# Side chains at the interface of a minibinder and a LysR family regulator

The target was a LysR family transcriptional regulator from Pseudomonadota, possibly a single domain of it: MNYLTHLRTFLDVYRSQSFSRAAEHLGITQPAASLHVQALEALVGEPLFIRRARGVTATGAADELAQSVGAHIDELETTLASYRSPRMTSLNASSETTV

The starting design was a 94-residue minibinder: PLRELKENEIGAMTISRKTGEVTTDYEPAVPGAPPADPYFEDDDDNLDVTVYGFRNPEEMKAALERALAILEAEGDPDAEPLIALIREQLAELD

In silico complex, binder last:
Amino acid sequence: MNYLTHLRTFLDVYRSQSFSRAAEHLGITQPAASLHVQALEALVGEPLFIRRARGVTATGAADELAQSVGAHIDELETTLASYRSPRMTSLNASSETTV
Amino acid sequence: PLRELKENEIGAMTISRKTGEVTTDYEPAVPGAPPADPYFEDDDDNLDVTVYGFRNPEEMKAALERALAILEAEGDPDAEPLIALIREQLAELD
């Protein structure tokens, strides 16, 4: 399992309450987003979303997971994005990152 | 759109009412994954169905049939184009 990729997908679904919107934001397919979250649900051992006839609702496990990892994942992505610049200067969102 | 699944793969498929597009994707199977199941999203004039976690065409067909049963039980006339698209996919599995 690619834990970082799957957690990123989970967080986007959690924050948007939509697999479709998360997939669009991440540049992946909606079926891929569904499979990423399913893999995390298998790891956690319980559902992260209740998938209803018309809608997707986060569970308490999803609330806990998002609270535990959300800021960490955001910081990792910000840090990695700073390395795409030819110069590692003036990246306010990367205050924890110096290379 | 649908390719033969490899051993130890799971697949998912999304059908969009708005565009008529059918999108599939595949991942390595993970232990403990639940059986294939449908879900729907209704966002800004777009009703989509996704069936996910199928390991073979028979599981995909069963999940699509469950999706049809849900939509037909709701009786929403706005779902009729999606129902037609799902039936089209089911016909291709035979």

The site combined a helical surface, including target Pro31, Leu35 and Gln38, with a helix start around Ser18 to Arg21 and a loop bearing Arg51 and Arg54. The binder met it mainly with four strands. All structures and outcomes here were computed rather than measured, so every effect on binding is a prediction. Each mutant was made from, and compared with, the parent sequence, meaning the best design up to that point.

## The third strand and its neighbours

Ile10→Arg + Phe40→Ile + Ile70→Glu improved predicted binding. On the binder's first helix, Glu70 traded packing against target Ala53 for a salt bridge to target Arg51. On the third strand, Ile40 also left Ala53, lying against target Arg54 and pairing its backbone with target Gly55. First-strand Arg10 only grazed target Leu35, where isoleucine had packed. A better match to the basic loop may have helped, though no change was isolated. All three were carried forward.

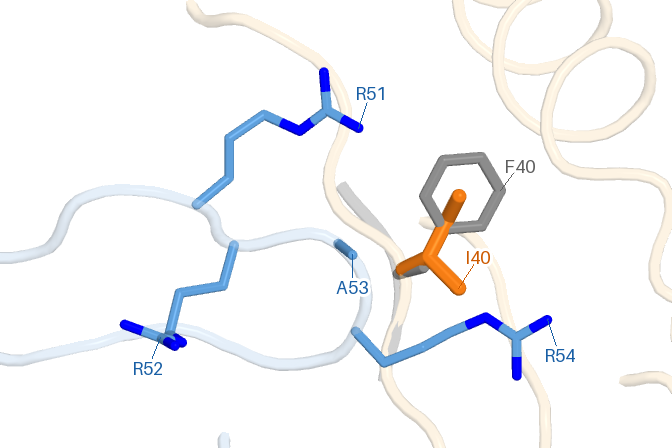
Phe40→Ile beside target Arg51 to Arg54, with the old side chain gray, the new one orange and target residues blue. Here and below, any dashes link polar atoms that lie close in one sampled model; some don't hold up in repeat predictions, and the text doesn't count them.

Gly11→Ala + Ile40→Ala + Asp43→Thr gave a far worse predicted binder. In the parent sequence, Gly11 had skimmed target Leu35, Ile40 had leaned on target Arg54, and Asp43 had formed a salt bridge with target Arg21. Threonine could not supply that charge, but the mutant could not be placed reliably, leaving the cause uncertain.

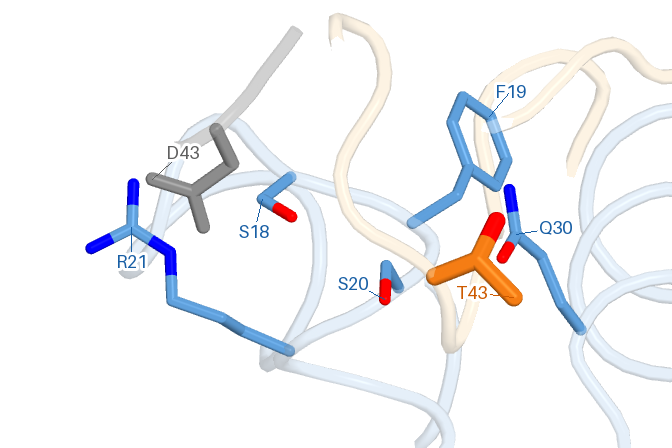
Asp43→Thr, laid onto the parent's pose, near target Ser18 to Arg21 and Gln30.

The effect of Ala12→Val + Asp43→Glu + Asp76→Glu was a large drop in modelled engagement. Glu43 kept the salt bridge to target Arg21, whereas loop residue Glu76 lost the one to target Arg54. Val12 gave up alanine's fit against target Pro31 and Leu35, and the binder shifted, perhaps because a branched side chain needed more room.

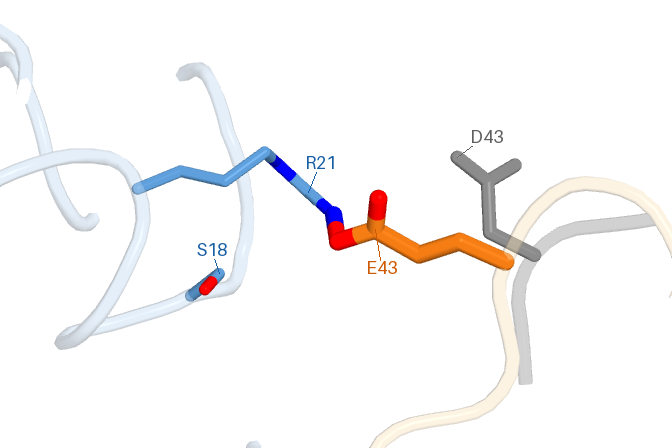
Asp43→Glu near target Ser18 and Arg21, with the old binder laid onto the new pose.

Introducing Glu41→Asp sharply lowered predicted binding. Both acids hydrogen-bonded to the backbone of target Phe19 and Ser20, and aspartate added a bond to target Ser18. However, it lost the packing against target Ser18 and Phe19 and the bond to target Gln30. Charge was conserved, so the missing methylene's reach probably mattered.

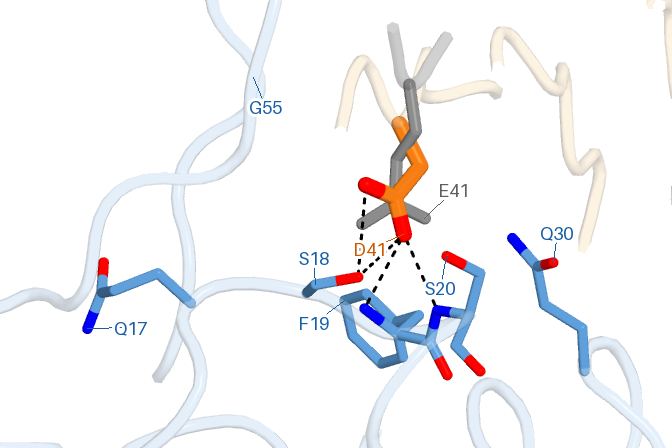
Glu41→Asp among target Ser18, Phe19, Ser20 and Gln30.

Pro38→Tyr rendered the binder more potent in the prediction. This third-strand position kept its backbone hydrogen bond to target Arg51 and now packed against that arginine, a partner well suited to an aromatic ring. Binder Asp37 gained a salt bridge to the same residue, and binder Arg10 and Pro34 engaged target Gln38. These gains apparently outweighed losses that included Glu41's bond to target Gln30. Tyr38 joined the parent sequence.

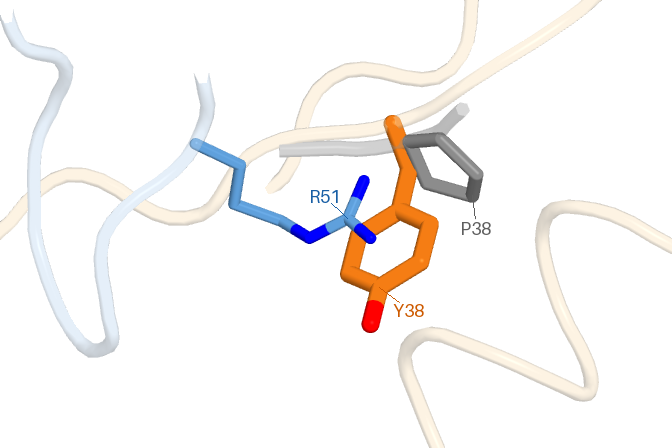
Pro38→Tyr beside target Arg51.

What Ala12→Glu + Tyr39→His + Glu41→Trp did to predicted binding was reduce it severely. Ala12 had rested on target Pro31 and Leu35, while Tyr39 had packed against target Phe19 and Val56 and bonded to target Gln30 and Ser34. No dependable pose emerged. Charge on a nonpolar patch, a shorter ring or the loss of Glu41's carboxylate could each have contributed.

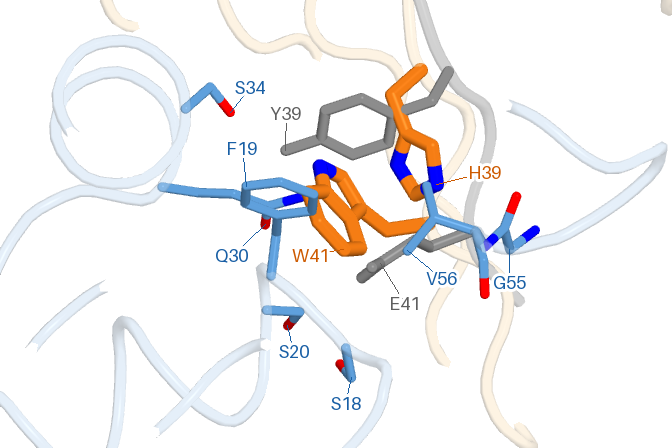
Tyr39→His + Glu41→Trp, laid onto the parent's pose, near target Phe19, Gln30, Ser34 and Val56.

## Along the target's arginine loop

Arg10→Met + Ile40→Thr + Gly53→Leu made a much poorer binder in the model. Met10 lost arginine's hydrogen bond to target Gln38, against which fourth-strand Leu53 now packed. Thr40 kept the pairing with target Gly55 and added a bond to the backbone of target Arg52. Binder Pro34 lost its backbone bond to target Gln38, suggesting crowding by leucine, though the changes were not separated.

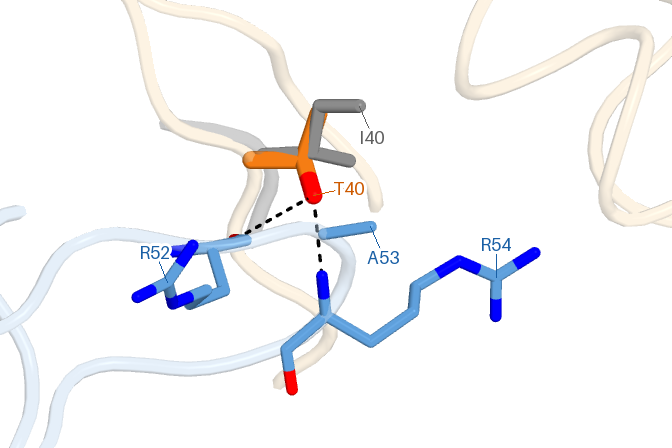
Ile40→Thr beside target Arg52, Ala53 and Arg54.

With Ile40→Met + Glu41→Asp + Glu70→Asp, computed engagement was reduced. Met40 added packing against target Arg54, Asp41 retained glutamate's partners, and position 70 was marginal both before and after. Binder Asp37 gained contacts with the target loop, but Tyr38 lost its hold on target Arg51. The strand may have accommodated the shorter acid at its neighbours' expense.

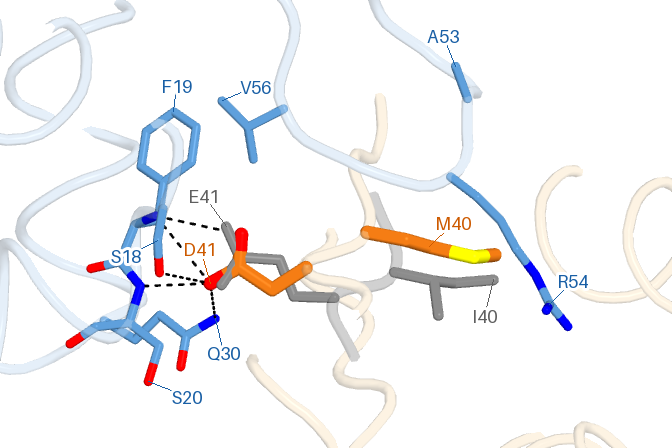
Ile40→Met + Glu41→Asp near target Ser18 to Ser20, Gln30 and Arg54.

Introducing Arg10→Ala + Ile40→Ala + Glu41→Phe greatly lowered expected binding. Ala10 could not bond to target Gln38. Phe41 abandoned target Ser18 to Ser20 and took over the pairing with target Gly55, while Ala40 paired with target Arg51 instead. The strand appeared to have slipped in register, taking Tyr38 off that arginine.

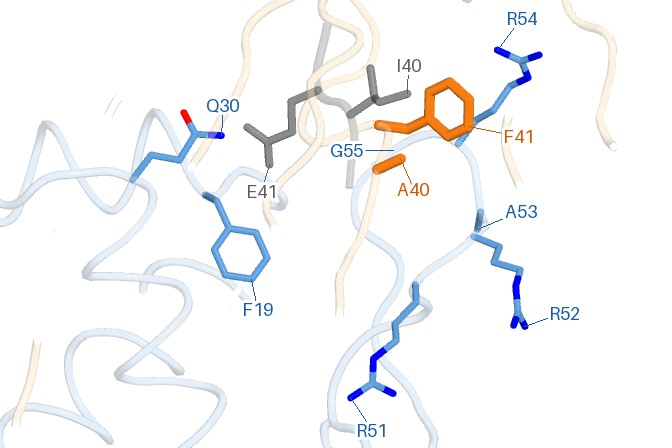
Ile40→Ala + Glu41→Phe near target Phe19, Gln30 and Arg51 to Gly55.

## Around the target's helices

Ala33→Gly left the binder neither more nor less potent in the prediction. This loop alanine had only brushed target Gln38 and Ala42, and glycine still brushed the latter, so the methyl group seemed to contribute little. The change was not kept.

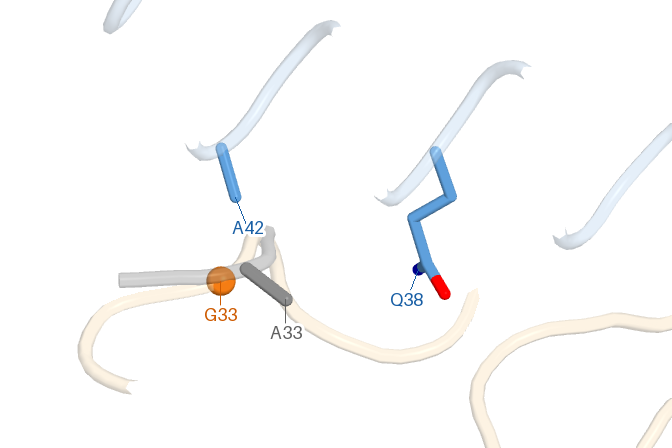
Ala33→Gly beside target Gln38 and Ala42.

Asp25→Glu did essentially nothing to modelled binding. On the second strand, either acid hydrogen-bonded to target Thr29 and lay against target Pro31 and Ala32. Glutamate added packing on Thr29, while binder Val30 lost touch with target Met1. There seemed to be room for the extra length but no reward, and Asp25 stayed.

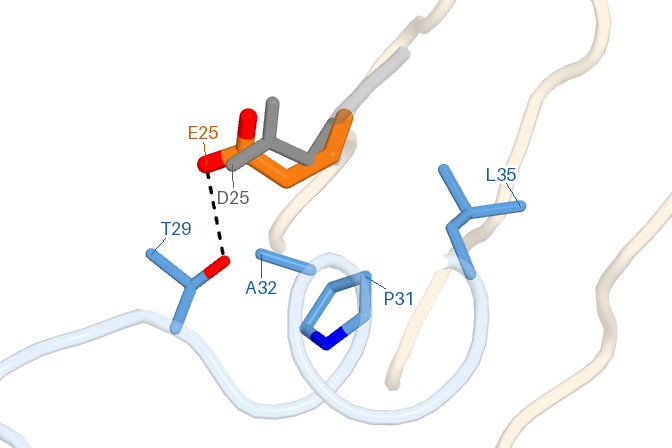
Asp25→Glu near target Thr29, Pro31, Ala32 and Leu35.

Glu41→Lys produced a far weaker predicted binder. Lysine merely rested against target Ser20, without glutamate's hydrogen bonds, and binder Tyr38 disengaged from target Arg51. The exposed backbone amides at a helix start suit a negatively charged acceptor, which likely explains why a positively charged donor fared so badly.

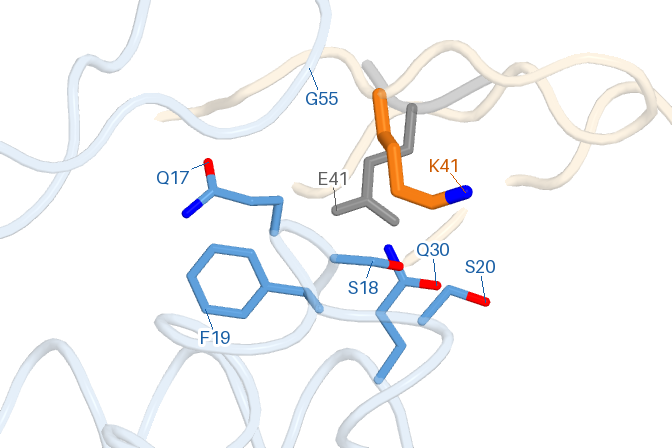
Glu41→Lys among target Gln17 to Ser20, Gln30 and Gly55.

After Thr50→Ser, computed engagement was comparable to that of the parent sequence. This fourth-strand position kept its hydroxyl and its hydrogen bond to target Gln30, suggesting that threonine's methyl was dispensable. Binder Arg10 lost its bond to target Gln38 at no evident cost. Thr50 was retained.

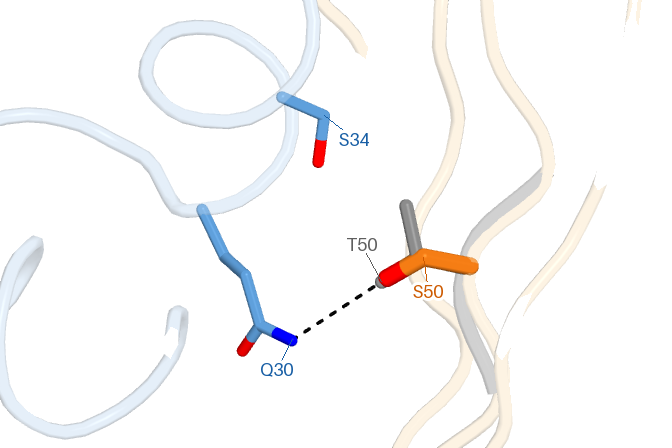
Thr50→Ser beside target Gln30 and Ser34.

## Where the binder's helices meet the loop

Introducing Ile40→Arg + Glu70→Tyr + Leu71→Ile cut predicted binding steeply. Arg40 brought a positive charge close to target Arg54 and lost the backbone pairing with target Gly55. Tyr70 bonded to the backbone of target Arg52, while position 71 still made no lasting contact. Binder Asp37 and Tyr38 lost bonds to target Arg51. Repulsion was a plausible cause, but Arg40 was not tested alone.

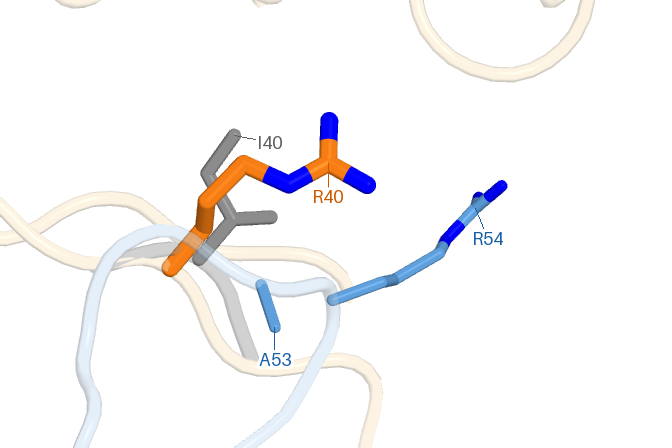
Ile40→Arg beside target Ala53 and Arg54.

Arg66→His left the binder about as potent in the model. On the first helix, Arg66 had sat near the like charge of target Arg51, whereas histidine had no persistent partner. Relieving that possible repulsion brought no net gain, and binder Arg10 again let go of target Gln38. The parent sequence stood.

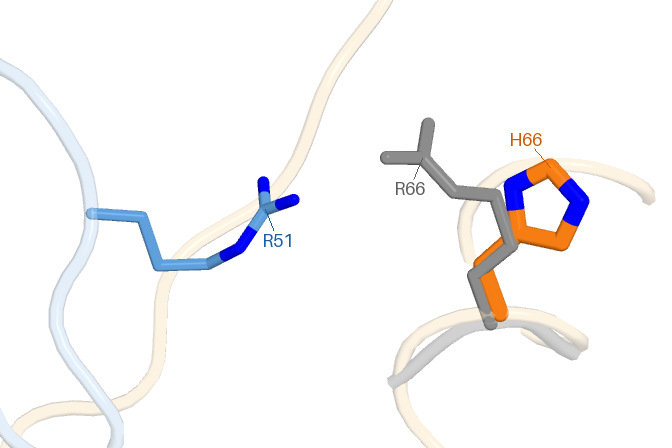
Arg66→His near target Arg51.

Ala79→Val made next to no difference to predicted binding. Both side chains, on the binder's second helix, scarcely reached target Arg54, so the position was probably too peripheral for a little extra bulk to matter. Valine was not adopted.

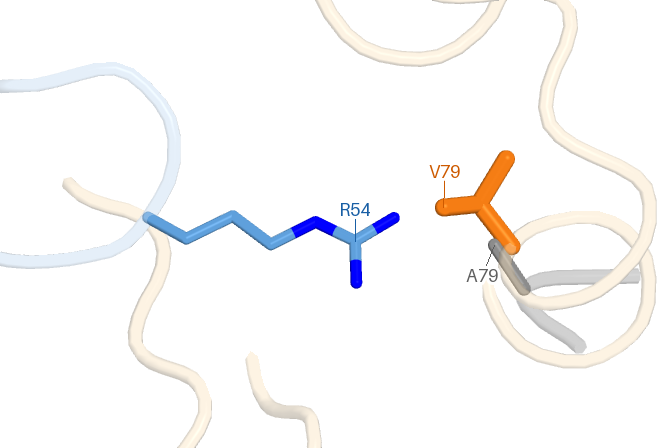
Ala79→Val near target Arg54.

## The strands facing target Leu35

Gly11→Ala + Glu27→Ala + Glu41→Asp yielded a much worse computed binder. Ala11, like glycine, hardly met target Leu35. Second-strand Ala27 still packed there but lost the hydrogen bonds to target His6 and His36. Asp41 kept its hydrogen bonds yet stopped packing against target Phe19, and binder Tyr39 lost its bonds to target Gln30 and Ser34. Asp41 had been harmful alone in an earlier parent, so the other changes could not be judged.

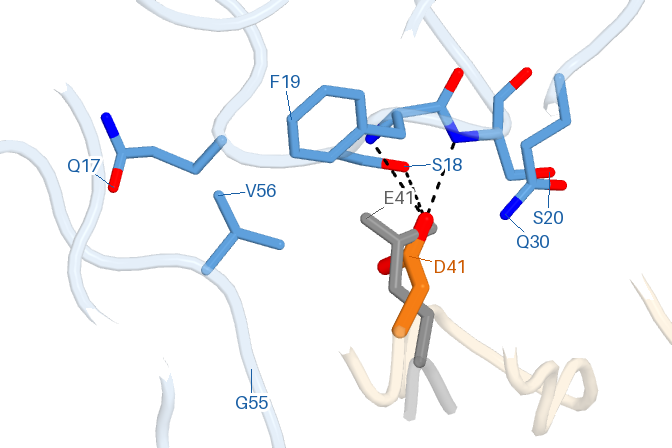
Glu41→Asp near target Ser18 to Ser20, Gln30 and Val56.

The effect of Gly53→Tyr was a large reduction in predicted engagement. Tyrosine packed against target Leu35 and Gln38, which glycine had only skirted. Meanwhile, binder Arg10 and Pro34 lost hydrogen bonds to target Gln38, and binder Glu27 lost its bond to target His36. The ring probably displaced interactions worth more than its own packing.

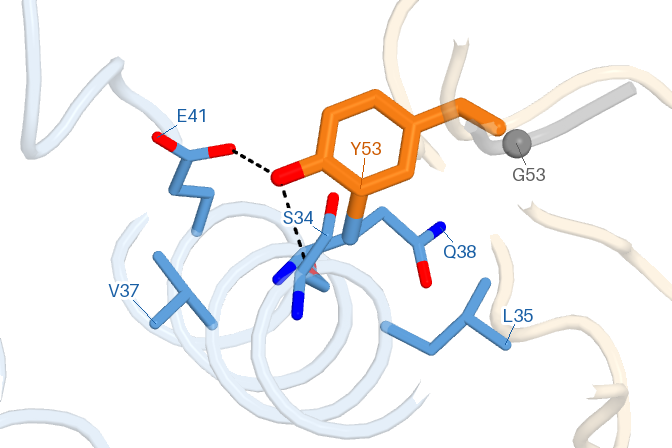
Gly53→Tyr among target Ser34, Leu35, Val37 and Gln38.

## The interface as a whole

The best design carried Ile10→Arg + Pro38→Tyr + Phe40→Ile + Ile70→Glu. Its interface was modelled with confidence, and it was predicted to be far better than the start.

Its sequence was: PLRELKENERGAMTISRKTGEVTTDYEPAVPGAPPADYYIEDDDDNLDVTVYGFRNPEEMKAALERALAELEAEGDPDAEPLIALIREQLAELD

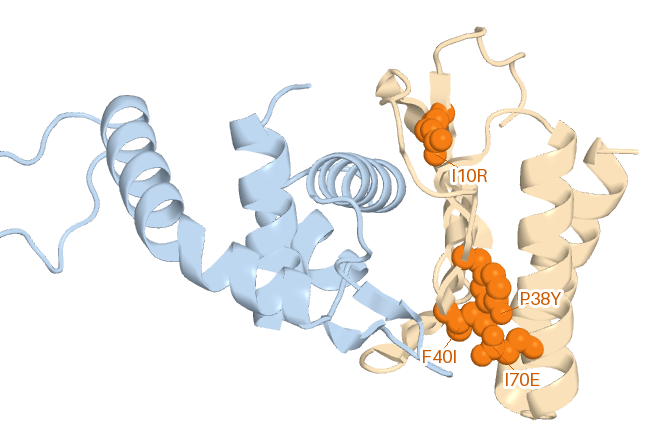
The final complex, with the target pale blue, the binder pale orange and side chains that differ from the start as orange spheres.

The predictions favored a third strand spanning the target's arginine loop and helix start. Binder position 41 called for glutamate against target Ser18 to Ser20, since every mutant that replaced it fared worse. Tyr38 against target Arg51 was the only gain traced to a single change. Between them, Tyr39 offered a ring and a hydroxyl, and Ile40 paired its backbone with target Gly55, although neither was varied alone.

Around that strand, the favored design set Asp37, Asp42, Asp43, Glu74 and Asp76 against the target's arginines, a small Ala12 against target Pro31 and Leu35, and Glu27 against the target's histidines. Either acid served at binder position 25, and either serine or threonine at 50. The predictions argued against shortening Glu41, reversing its charge or replacing Gly53 with a bulky residue. More tentatively, because the evidence came from combined changes, they disfavored enlarging Ala12 or placing a positive charge at binder position 40.